Scientist: The target is an HAD-IA family hydrolase from Actinomycetes: MTGAAPDLRVTGVSPEAVVFDCDGVLVDSEPLSNAIFAQVITEEGLLTTFEDSVRLYLGRSNAESAAQIEAALGRPLRTDLIGEYERRAAAAFCKELTAVPGVRELLDELAAAGTPRCVASSGTPEEIALRLEITRLGHYFGDHVYSASMVPRGKPEPELFLHAAAQLGVDPAQCVLIEDSRYGVRGGKAAGMTVIGMAALVSAEDLRAAGADHVVDEMPQVRKLLGL

The starting binder is a nanobody: QVQLQESGGGLVQAGGSLRLSCAVSGITVSDYDVYWYRQAPGKQRELVAIIETDGYASYADSAKGRFTISRDNTKNTVYLQMDNLKPEDTAVYYCNAFKGRKSYWGQGTQVTVSS

The predicted pose of the binder on its target:
């Protein structure tokens, strides 16, 4: 036993369930998403770089991001910012979206082990369904796909993850969450889950500071942590 | 009664330093993510720095390495230490406290950096 976090034994104990974020964990959407989001926010009147979008909005629902943008502007939105983002993002995803490298292999192993799993995402049900359809990952999850729209408050609040654990019939303390956002890591820890952070656009340092129990940068490392 | 009041701005020579304060009343500042934004005449408002509820700080690229955000919970105040100031840092600086859907703004403080 080596760390302060719940111990994901290298050799022994599998979690009772694995909860997957969608964007940045299942599907490699975040570079396209944040580039488009930064563009539409800047068009609305708040200067926003790609890096600002990652810093502020990665891991948030569209509704909560819109509220944060209005707060930053000091006024209501003048445009259909979220609708414009959704239209541009859907077009880009249809052309370019792929699964995160290694995730299909991890999902195959979890399915073979009979380990329950679900998606818990800040996206709407429609957005999640589109991403899973394009990347052909939906069959791993069946009906276990949960959206921030199903709970009163999204990440970093724990409600989405508590909802997911309840739907799977598993104690949150026995769940492992795989996340790539500061907000998602904070939400998962607030739910009492063990959190593996996927360092990509958000640095390992930032994910650890948000409370991630482990931080990795590729899916084979997740497989090892889960004892697969 | 929630008030955010910025102070510490002024005129400074390039290469100089200023410390901005955002004094907060009516809420507990450590319960909120606190942002510094700035806006120069004719420009869009832009992020400068963030301090999260857990004390983690991050910076826009234009500020990184020169500016430091910090929080003093006993004074219910957030600071922006600005070092090695440049003329392009000239702007009105605003603090904003945000949590959930609640947002509070200060009135802003002018920073002018002469070349």
């Amino acid at each position: 036993m080596t760390g302060a976090a719940p111990d994901l034994r290298v050799t022994g104990v599998s979690p009772e369930a694995v909860v997957f974020d969608c964007d940045g964990v299942l599907v490699d959407s975040e570079p396209l998403s944040n580039a488009i989001f930064a563009q539409v926010i800047t068009e609305e009147g708040l200067l926003t770089t790609f890096e600002d979008s990652v810093r502020l909005y990665l891991g948030r629902s569209n509704a909560e991001s819109a509220a944060q943008i209005e707060a930053a502007l000091g006024r209501p939105l003048r445009t259909d910012l979220i609708g414009e983002y959704e239209r541009r993002a859907a077009a880009a995803f249809c052309k370019e979206l792929t699964a995160v490298p290694g995730v299909r292999e991890l999902l195959d192993e979890l399915a073979a082990a009979g380990t329950p799993r679900c998606v818990a995402s800040s996206g709407t049900p429609e957005e999640i369904a589109l991403r899973l359809e394009i990347t052909r990952l939906g069959h791993y999850f069946g009906d276990h796909v949960y959206s921030a729209s199903m709970v009163p408050r999204g990440k970093p609040e724990p409600e989405l993850f508590l909802h997911a654990a309840a739907q799977l019939g598993v104690d949150p303390a026995q769940c492992v969450l795989i996340e790539d956002s500061r907000y998602g890591v904070r939400g998962g820890k607030a739910a009492g889950m063990t959190v593996i952070g996927m360092a990509a656009l958000v640095s390992a340092e930032d994910l650890r500071a948000a409370g991630a129990d482990h931080v990795v940068d590729e899916m084979p490392q997740v497989r090892k942590l889960l004892g697969l | 009664q929630v008030q955010l009041q910025e102070s510490g701005g002024g005129l400074v020579q390039a290469g100089g330093s200023l410390r901005l304060s955002c004094a907060v009343s009516g809420i507990t500042v450590s319960d909120y993510d606190v942002y510094w934004y700035r806006q120069a005449p004719g420009k869009q408002r832009e992020l400068v720095a963030i301090i999260e509820t857990d004390g983690y700080a991050s910076y826009a690229d234009s500020a990184k390495g020169r500016f430091t955000i910090s929080r003093d919970n006993t004074k219910n105040t957030v600071y922006l230490q600005m070092d090695n100031l440049k003329p392009e840092d000239t702007a009105v600086y605003y603090c904003n406290a945000f949590k959930g859907r609640k947002s509070y703004w200060g009135q802003g403080t002018q920073v002018t950096v002469s070349s």

Where do they meet?

Colleague: The structures are modeled, so every binding effect here is a prediction, not a measurement. Numbering runs sequentially along each chain, without an antibody scheme.

The binder's framework residues Q44, R45 and E46 lie against the target loop around L47. Binder Y35, L47 and I50 gather around target L56, while binder Y37, F98 and W105 cover the target helix from A67 to A72. CDR2 faces target R55, R182, R186 and D206.

Scientist: Is the variant with T53M and S103V a stronger binder?

Colleague: No, it is predicted to be weaker. In CDR2, T53 grazes target R186, whereas methionine finds no lasting partner. In CDR3, valine rests on target A71 just as serine does. Binder K64 also comes near target R55, a possible repulsion, but neither change can be blamed alone. The start remains the parent sequence, the best design so far, on which the next variant is built.

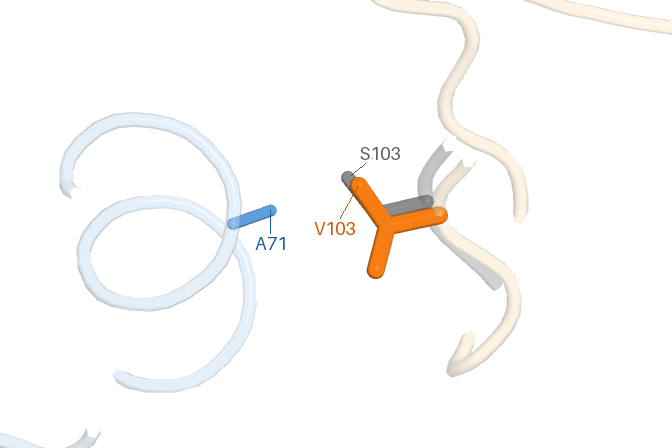
Binder change S103V beside target A71, with the old side chain gray, the new one orange and the target blue. In every panel, a dashed line is a polar contact in that particular model; only those that persist from model to model count as bonds in the text.

Scientist: Does the variant with D33M and R101D bind more tightly or more loosely than the parent sequence?

Colleague: Far more loosely, by prediction, so both are dropped. D33 in CDR1 has no stable contact, and methionine only brushes target Y183. In CDR3, R101D gives up a light touch on target A63 and A67. Binder K64 again approaches target R55, but these small differences hardly explain so large a loss.

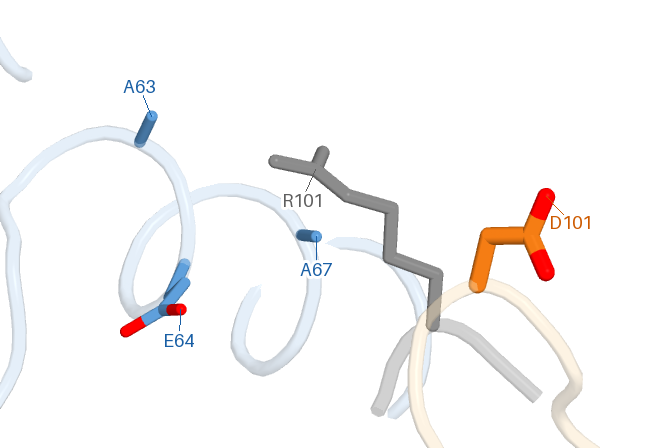
Binder change R101D with target A63, E64 and A67.

Scientist: Is combining D33Q, Y35D, F98A and R101I an improvement or a regression?

Colleague: A large predicted regression, with no reliable placement on the target. In the parent sequence, Y35 lies against target L56 and hydrogen-bonds to Q68, while F98 covers target A67, Q68 and A71. Removing both rings plausibly strips away important packing, though the four changes cannot be separated here.

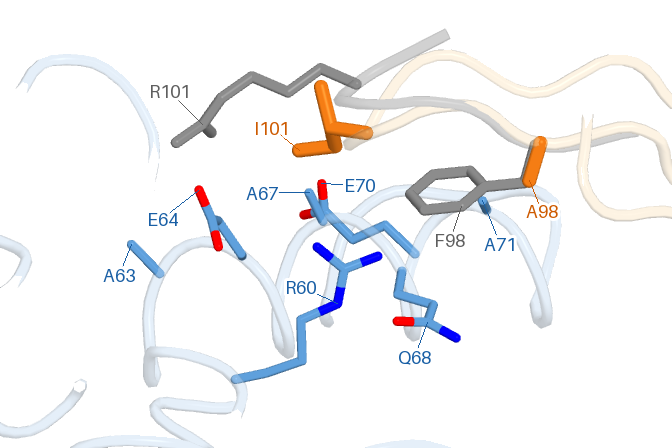
Binder changes R101I and F98A, overlaid on the parent's pose, near target A63, A67, Q68 and A71.

Scientist: Summarise what Y56F with S58N does to binding.

Colleague: Binding is reduced in the model, and neither is kept. Without the hydroxyl, binder position 56 loses its hydrogen bond to target D206, though the ring still meets D206 and A209 and now touches R182. Binder N58 adds a hydrogen bond to target R55, while binder K64 comes near that same arginine. The new bond apparently fails to offset the costs.

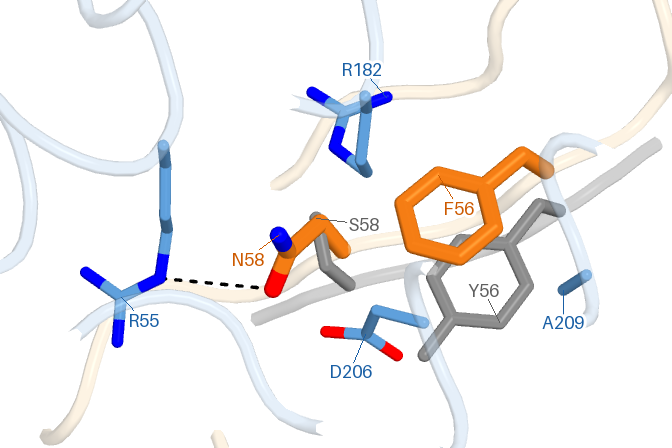
Binder changes Y56F and S58N with target R55, R182, D206 and A209.

Scientist: Is the I50D variant a stronger binder?

Colleague: No, it is expected to be far weaker. Isoleucine sits against target R55 and L56. Aspartate trades that packing for a salt bridge to R55, and binder E52 gains a hydrogen bond to target Y183. Nonpolar cover probably matters more here, since a charge in a sheltered spot must shed its water. I50 stays.

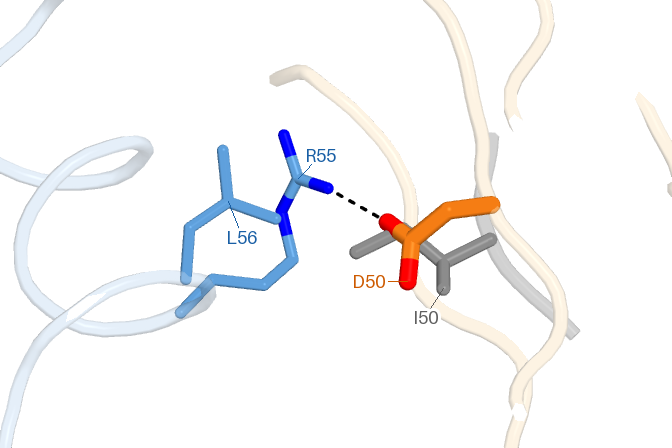
Binder change I50D with target R55 and L56.

Scientist: Does R101E make binding tighter or looser?

Colleague: Neither; it is predicted to bind about as well, and the parent sequence stands. Arginine only skims target A63 and A67, and glutamate makes no lasting contact. Tolerance of this charge reversal hints that D33M drives the earlier loss with R101D, although aspartate and glutamate need not behave alike.

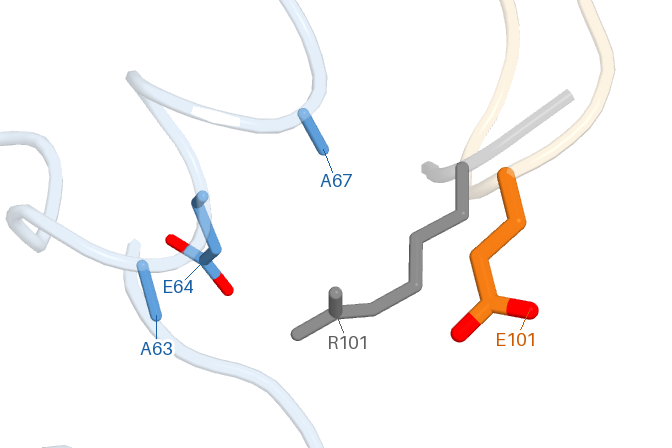
Binder change R101E with target A63, E64 and A67.

Scientist: Is Y35D alone an improvement or a regression?

Colleague: A large regression in predicted binding. The binder has no dependable placement once the tyrosine contacting target L56 and Q68 is gone. A short, charged aspartate presumably cannot replace the ring's packing or reach. This change alone could account for the earlier four-change result, without showing that the other three are harmless.

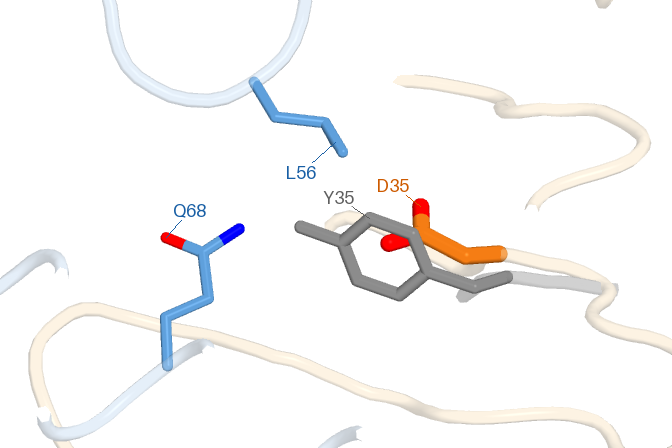
Binder change Y35D with target L56 and Q68.

Scientist: What is the binding consequence of D33L, I50L, E52D and Y56F together?

Colleague: Greatly reduced binding is predicted, and the complex is too uncertain to read new contacts. In the parent sequence, E52 pairs with target R182 and R186, I50 fits against target R55 and L56, and Y56 hydrogen-bonds to target D206. Even conservative replacements alter reach and shape, which may disturb several of these at once. None is kept.

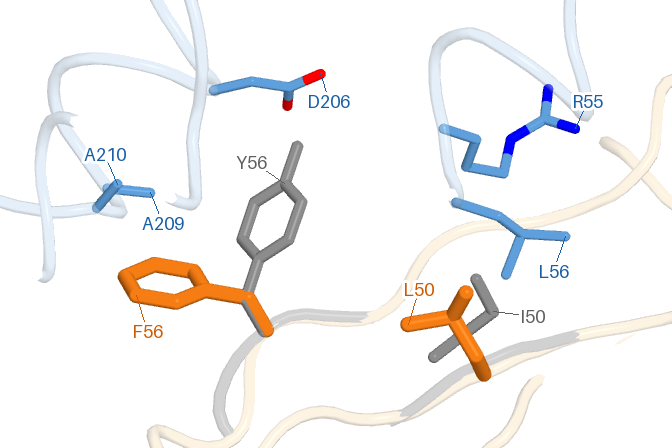
Binder changes Y56F and I50L, overlaid on the parent's pose, near target R55, L56, D206 and A209.

Scientist: Is the S58D variant a stronger binder?

Colleague: Yes, it is predicted to be stronger, and it becomes the parent sequence. Aspartate keeps serine's packing against target R55 and adds a salt bridge. Unlike I50D, it gains the charge pair without sacrificing a hydrophobic side chain, which may be why it helps. Elsewhere, binder D33 pairs with target R60, binder Y37 meets target L46, and binder E52 hydrogen-bonds to target Y183. Binder Y56 loses its hydrogen bond to target D206.

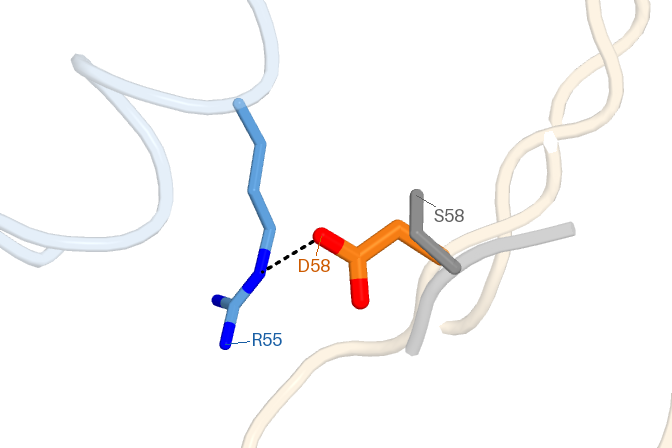
Binder change S58D with target R55.

Scientist: On that parent sequence, does Y56F bind more tightly or more loosely?

Colleague: Far more loosely in the prediction, so it is not adopted. The tyrosine now hydrogen-bonds to target R182. Phenylalanine keeps the packing against target R182 and D206 but cannot make that bond, and binder I50 loses contact with target L56. The hydroxyl appears valuable in this setting.

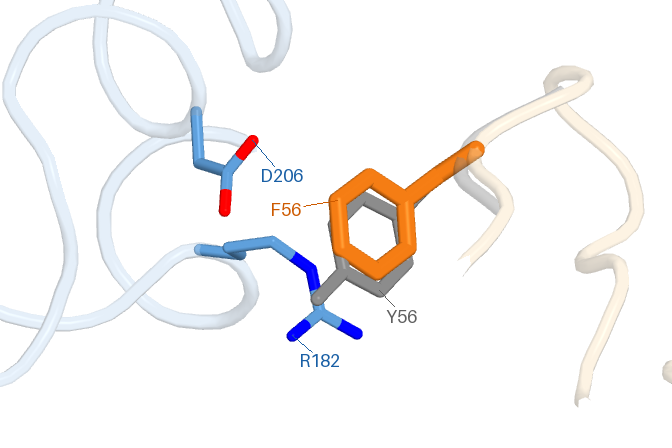
Binder change Y56F with target R182 and D206.

Scientist: Is the variant with T53D, Y56F, A57T and G100D an improvement or a regression?

Colleague: A predicted improvement, and all four join the parent sequence. Where T53 only grazes target R186, aspartate forms a salt bridge. Binder F56 again packs without the hydrogen bond, and positions 57 and 100 have no stable contact before or after. The new charge pair is the most visible explanation, but it is not isolated. A change that is costly alone can evidently be carried in other company.

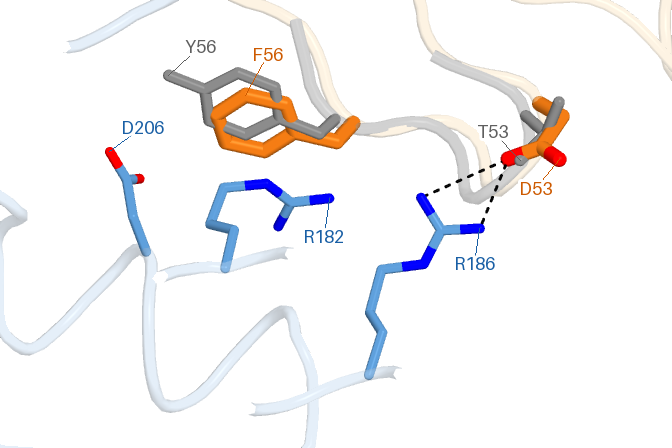
Binder changes Y56F and T53D with target R182, R186 and D206.

Scientist: Summarise the effect of D31N with S103G.

Colleague: Enhanced binding, as computed, and both are carried forward. Binder position 31 has no steady partner either way, and glycine at 103 retains only a light touch on target A71. Nearby, binder R101 meets target E64, and binder D100 meets target R153 while nearing the like-charged E157. Binder F98 leaves target A71, and binder W105 loses its hydrogen bond to that residue's backbone and its packing on A72. This mixed exchange does not clearly explain the gain.

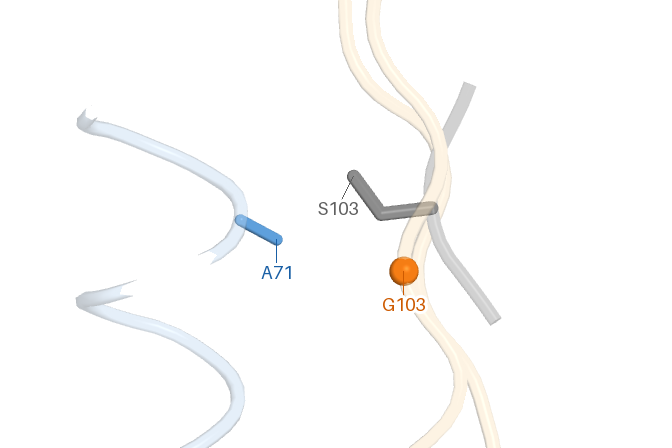
Binder change S103G with target A71.

Scientist: Do D33F, D54Y, Y59G and N96K make a stronger binder?

Colleague: No, a far weaker one by prediction. Binder D33 and D54 form salt bridges with target R60 and R186 respectively, and the aromatic replacements offer only packing. G59 keeps the backbone hydrogen bond to target R55, and K96 sits more firmly on target A71 and A72. Losing the charge pairs is a plausible cause, though packing on target D52, L56 and R153 also suffers. The parent sequence stands.

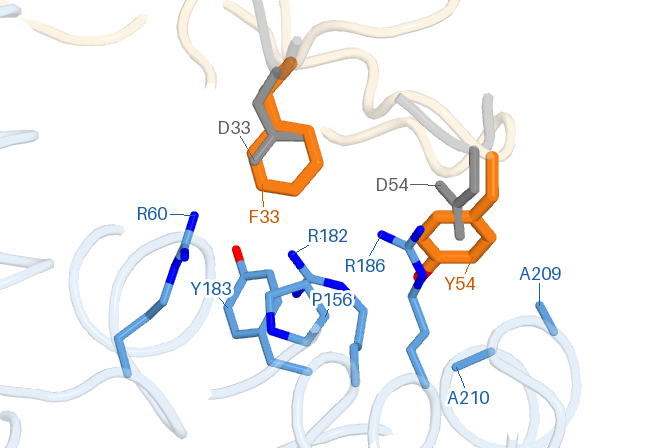
Binder changes D54Y and D33F with target R60, Y183, R186 and A210.

Scientist: With D54T, D58E, Y59R and R101H, is binding tighter or looser?

Colleague: Looser, the model suggests, so these are dropped. Binder T54 touches target R186 but loses the salt bridge, while E58 preserves the one to target R55. Binder R59 loses the backbone hydrogen bond to R55, and H101 contacts target A67 as well as E64. Binder K99 also approaches target R186. A poorer charge match around the arginines may be responsible.

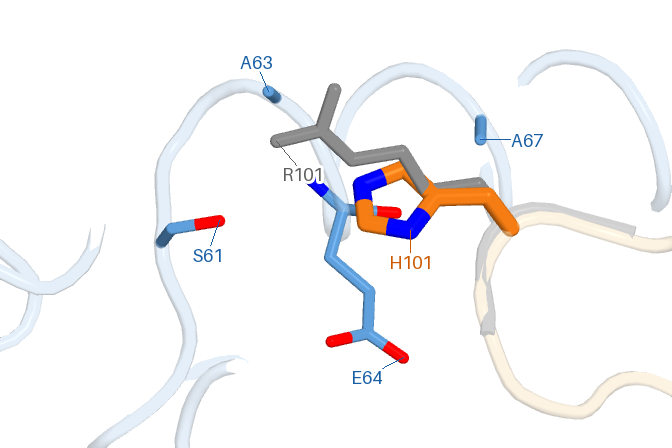
Binder change R101H with target S61, A63, E64 and A67.

Scientist: Is Y59H an improvement or a regression?

Colleague: Neither; its predicted binding is on par, and tyrosine stays. Both residues hydrogen-bond to target R55 through their backbone, which probably explains why this side-chain swap matters little.

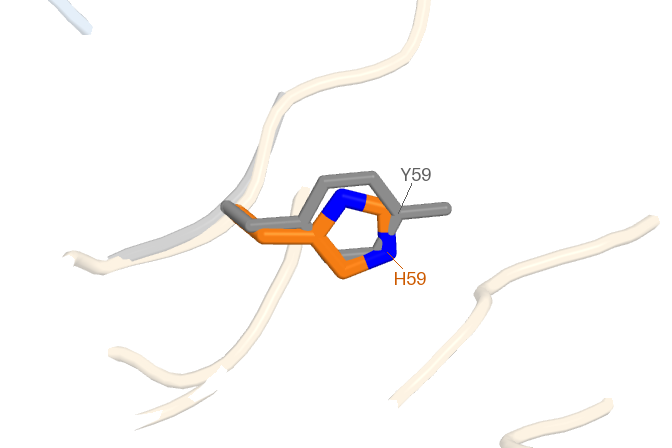
Binder change Y59H, with no target residue close enough to be drawn.

Scientist: What does R101P do to binding?

Colleague: It leaves predicted binding essentially unaltered, and arginine stays. Proline gives up the contact with target E64, but binder D100 takes it over, leaving target R153 and E157. As with R101E, this part of CDR3 seems adaptable.

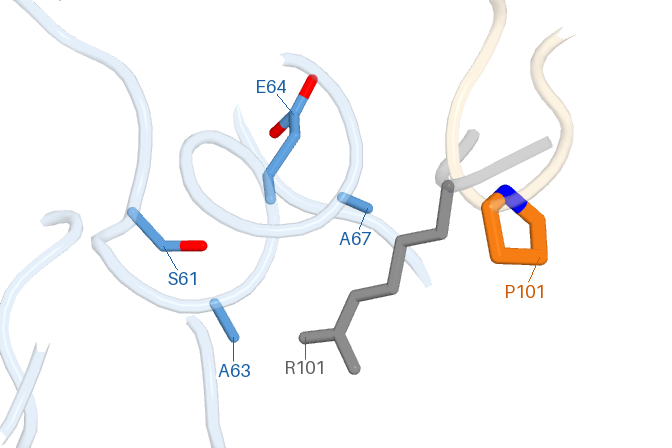
Binder change R101P with target S61, A63, E64 and A67.

Scientist: Is the F56K variant a stronger binder?

Colleague: No, it is computed to be far weaker. Lysine forms a salt bridge with target D206 but loses the ring's packing against R182 and D206. Binder L47 also leaves target D52 and L56, and binder E52 loses its hydrogen bond to target Y183. A flat ring probably suits this spot better than a flexible positive charge beside target arginines.

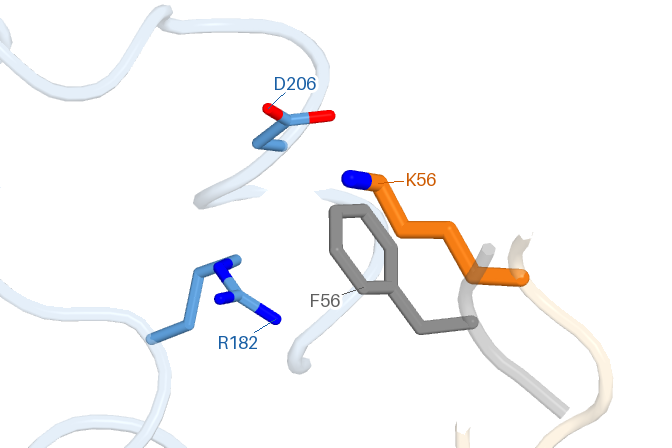
Binder change F56K with target R182 and D206.

Scientist: Which design is best overall?

Colleague: The one carrying D31N, T53D, Y56F, A57T, S58D, G100D and S103G. It is predicted to bind far better than the start, with a confidently modeled interface.

Its sequence is: QVQLQESGGGLVQAGGSLRLSCAVSGITVSNYDVYWYRQAPGKQRELVAIIEDDGFTDYADSAKGRFTISRDNTKNTVYLQMDNLKPEDTAVYYCNAFKDRKGYWGQGTQVTVSS

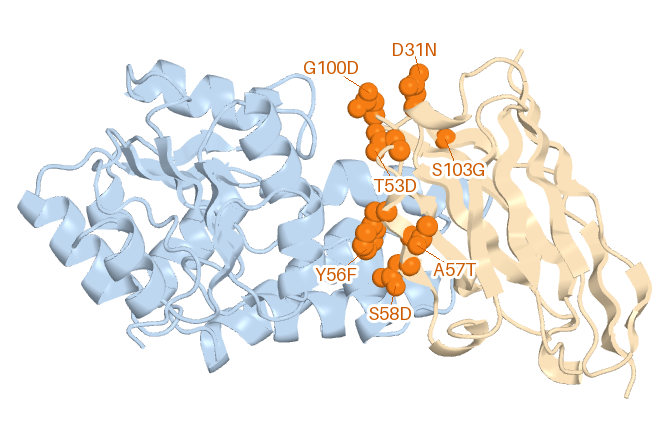
The whole final complex, with the target pale blue, the binder pale orange and side chains that differ from the start as orange spheres.

Scientist: What does this target want from a binder?

Colleague: The predictions favor acidic side chains facing its arginines: binder D58 at target R55, binder D33 at target R60, binder E52 at target R182 and R186, and binder D53 and D54 at R186. Only the benefit of D58 is shown by a single change.

They also favor nonpolar packing around target L56, supplied by binder Y35, I50 and L47, and an aromatic ring at binder position 56. Tyrosine beats phenylalanine there in the only direct comparison, although the best design carries phenylalanine. Binder Y37, Q44 to E46, F98 and W105 complete the interface, but none is varied alone. Binder position 59 tolerates histidine, and 101 tolerates glutamate or proline.

The predictions argue against removing the acids that meet the target's arginines, and against putting charges in place of the packing side chains at binder positions 35, 50 and 56, even when a new salt bridge forms.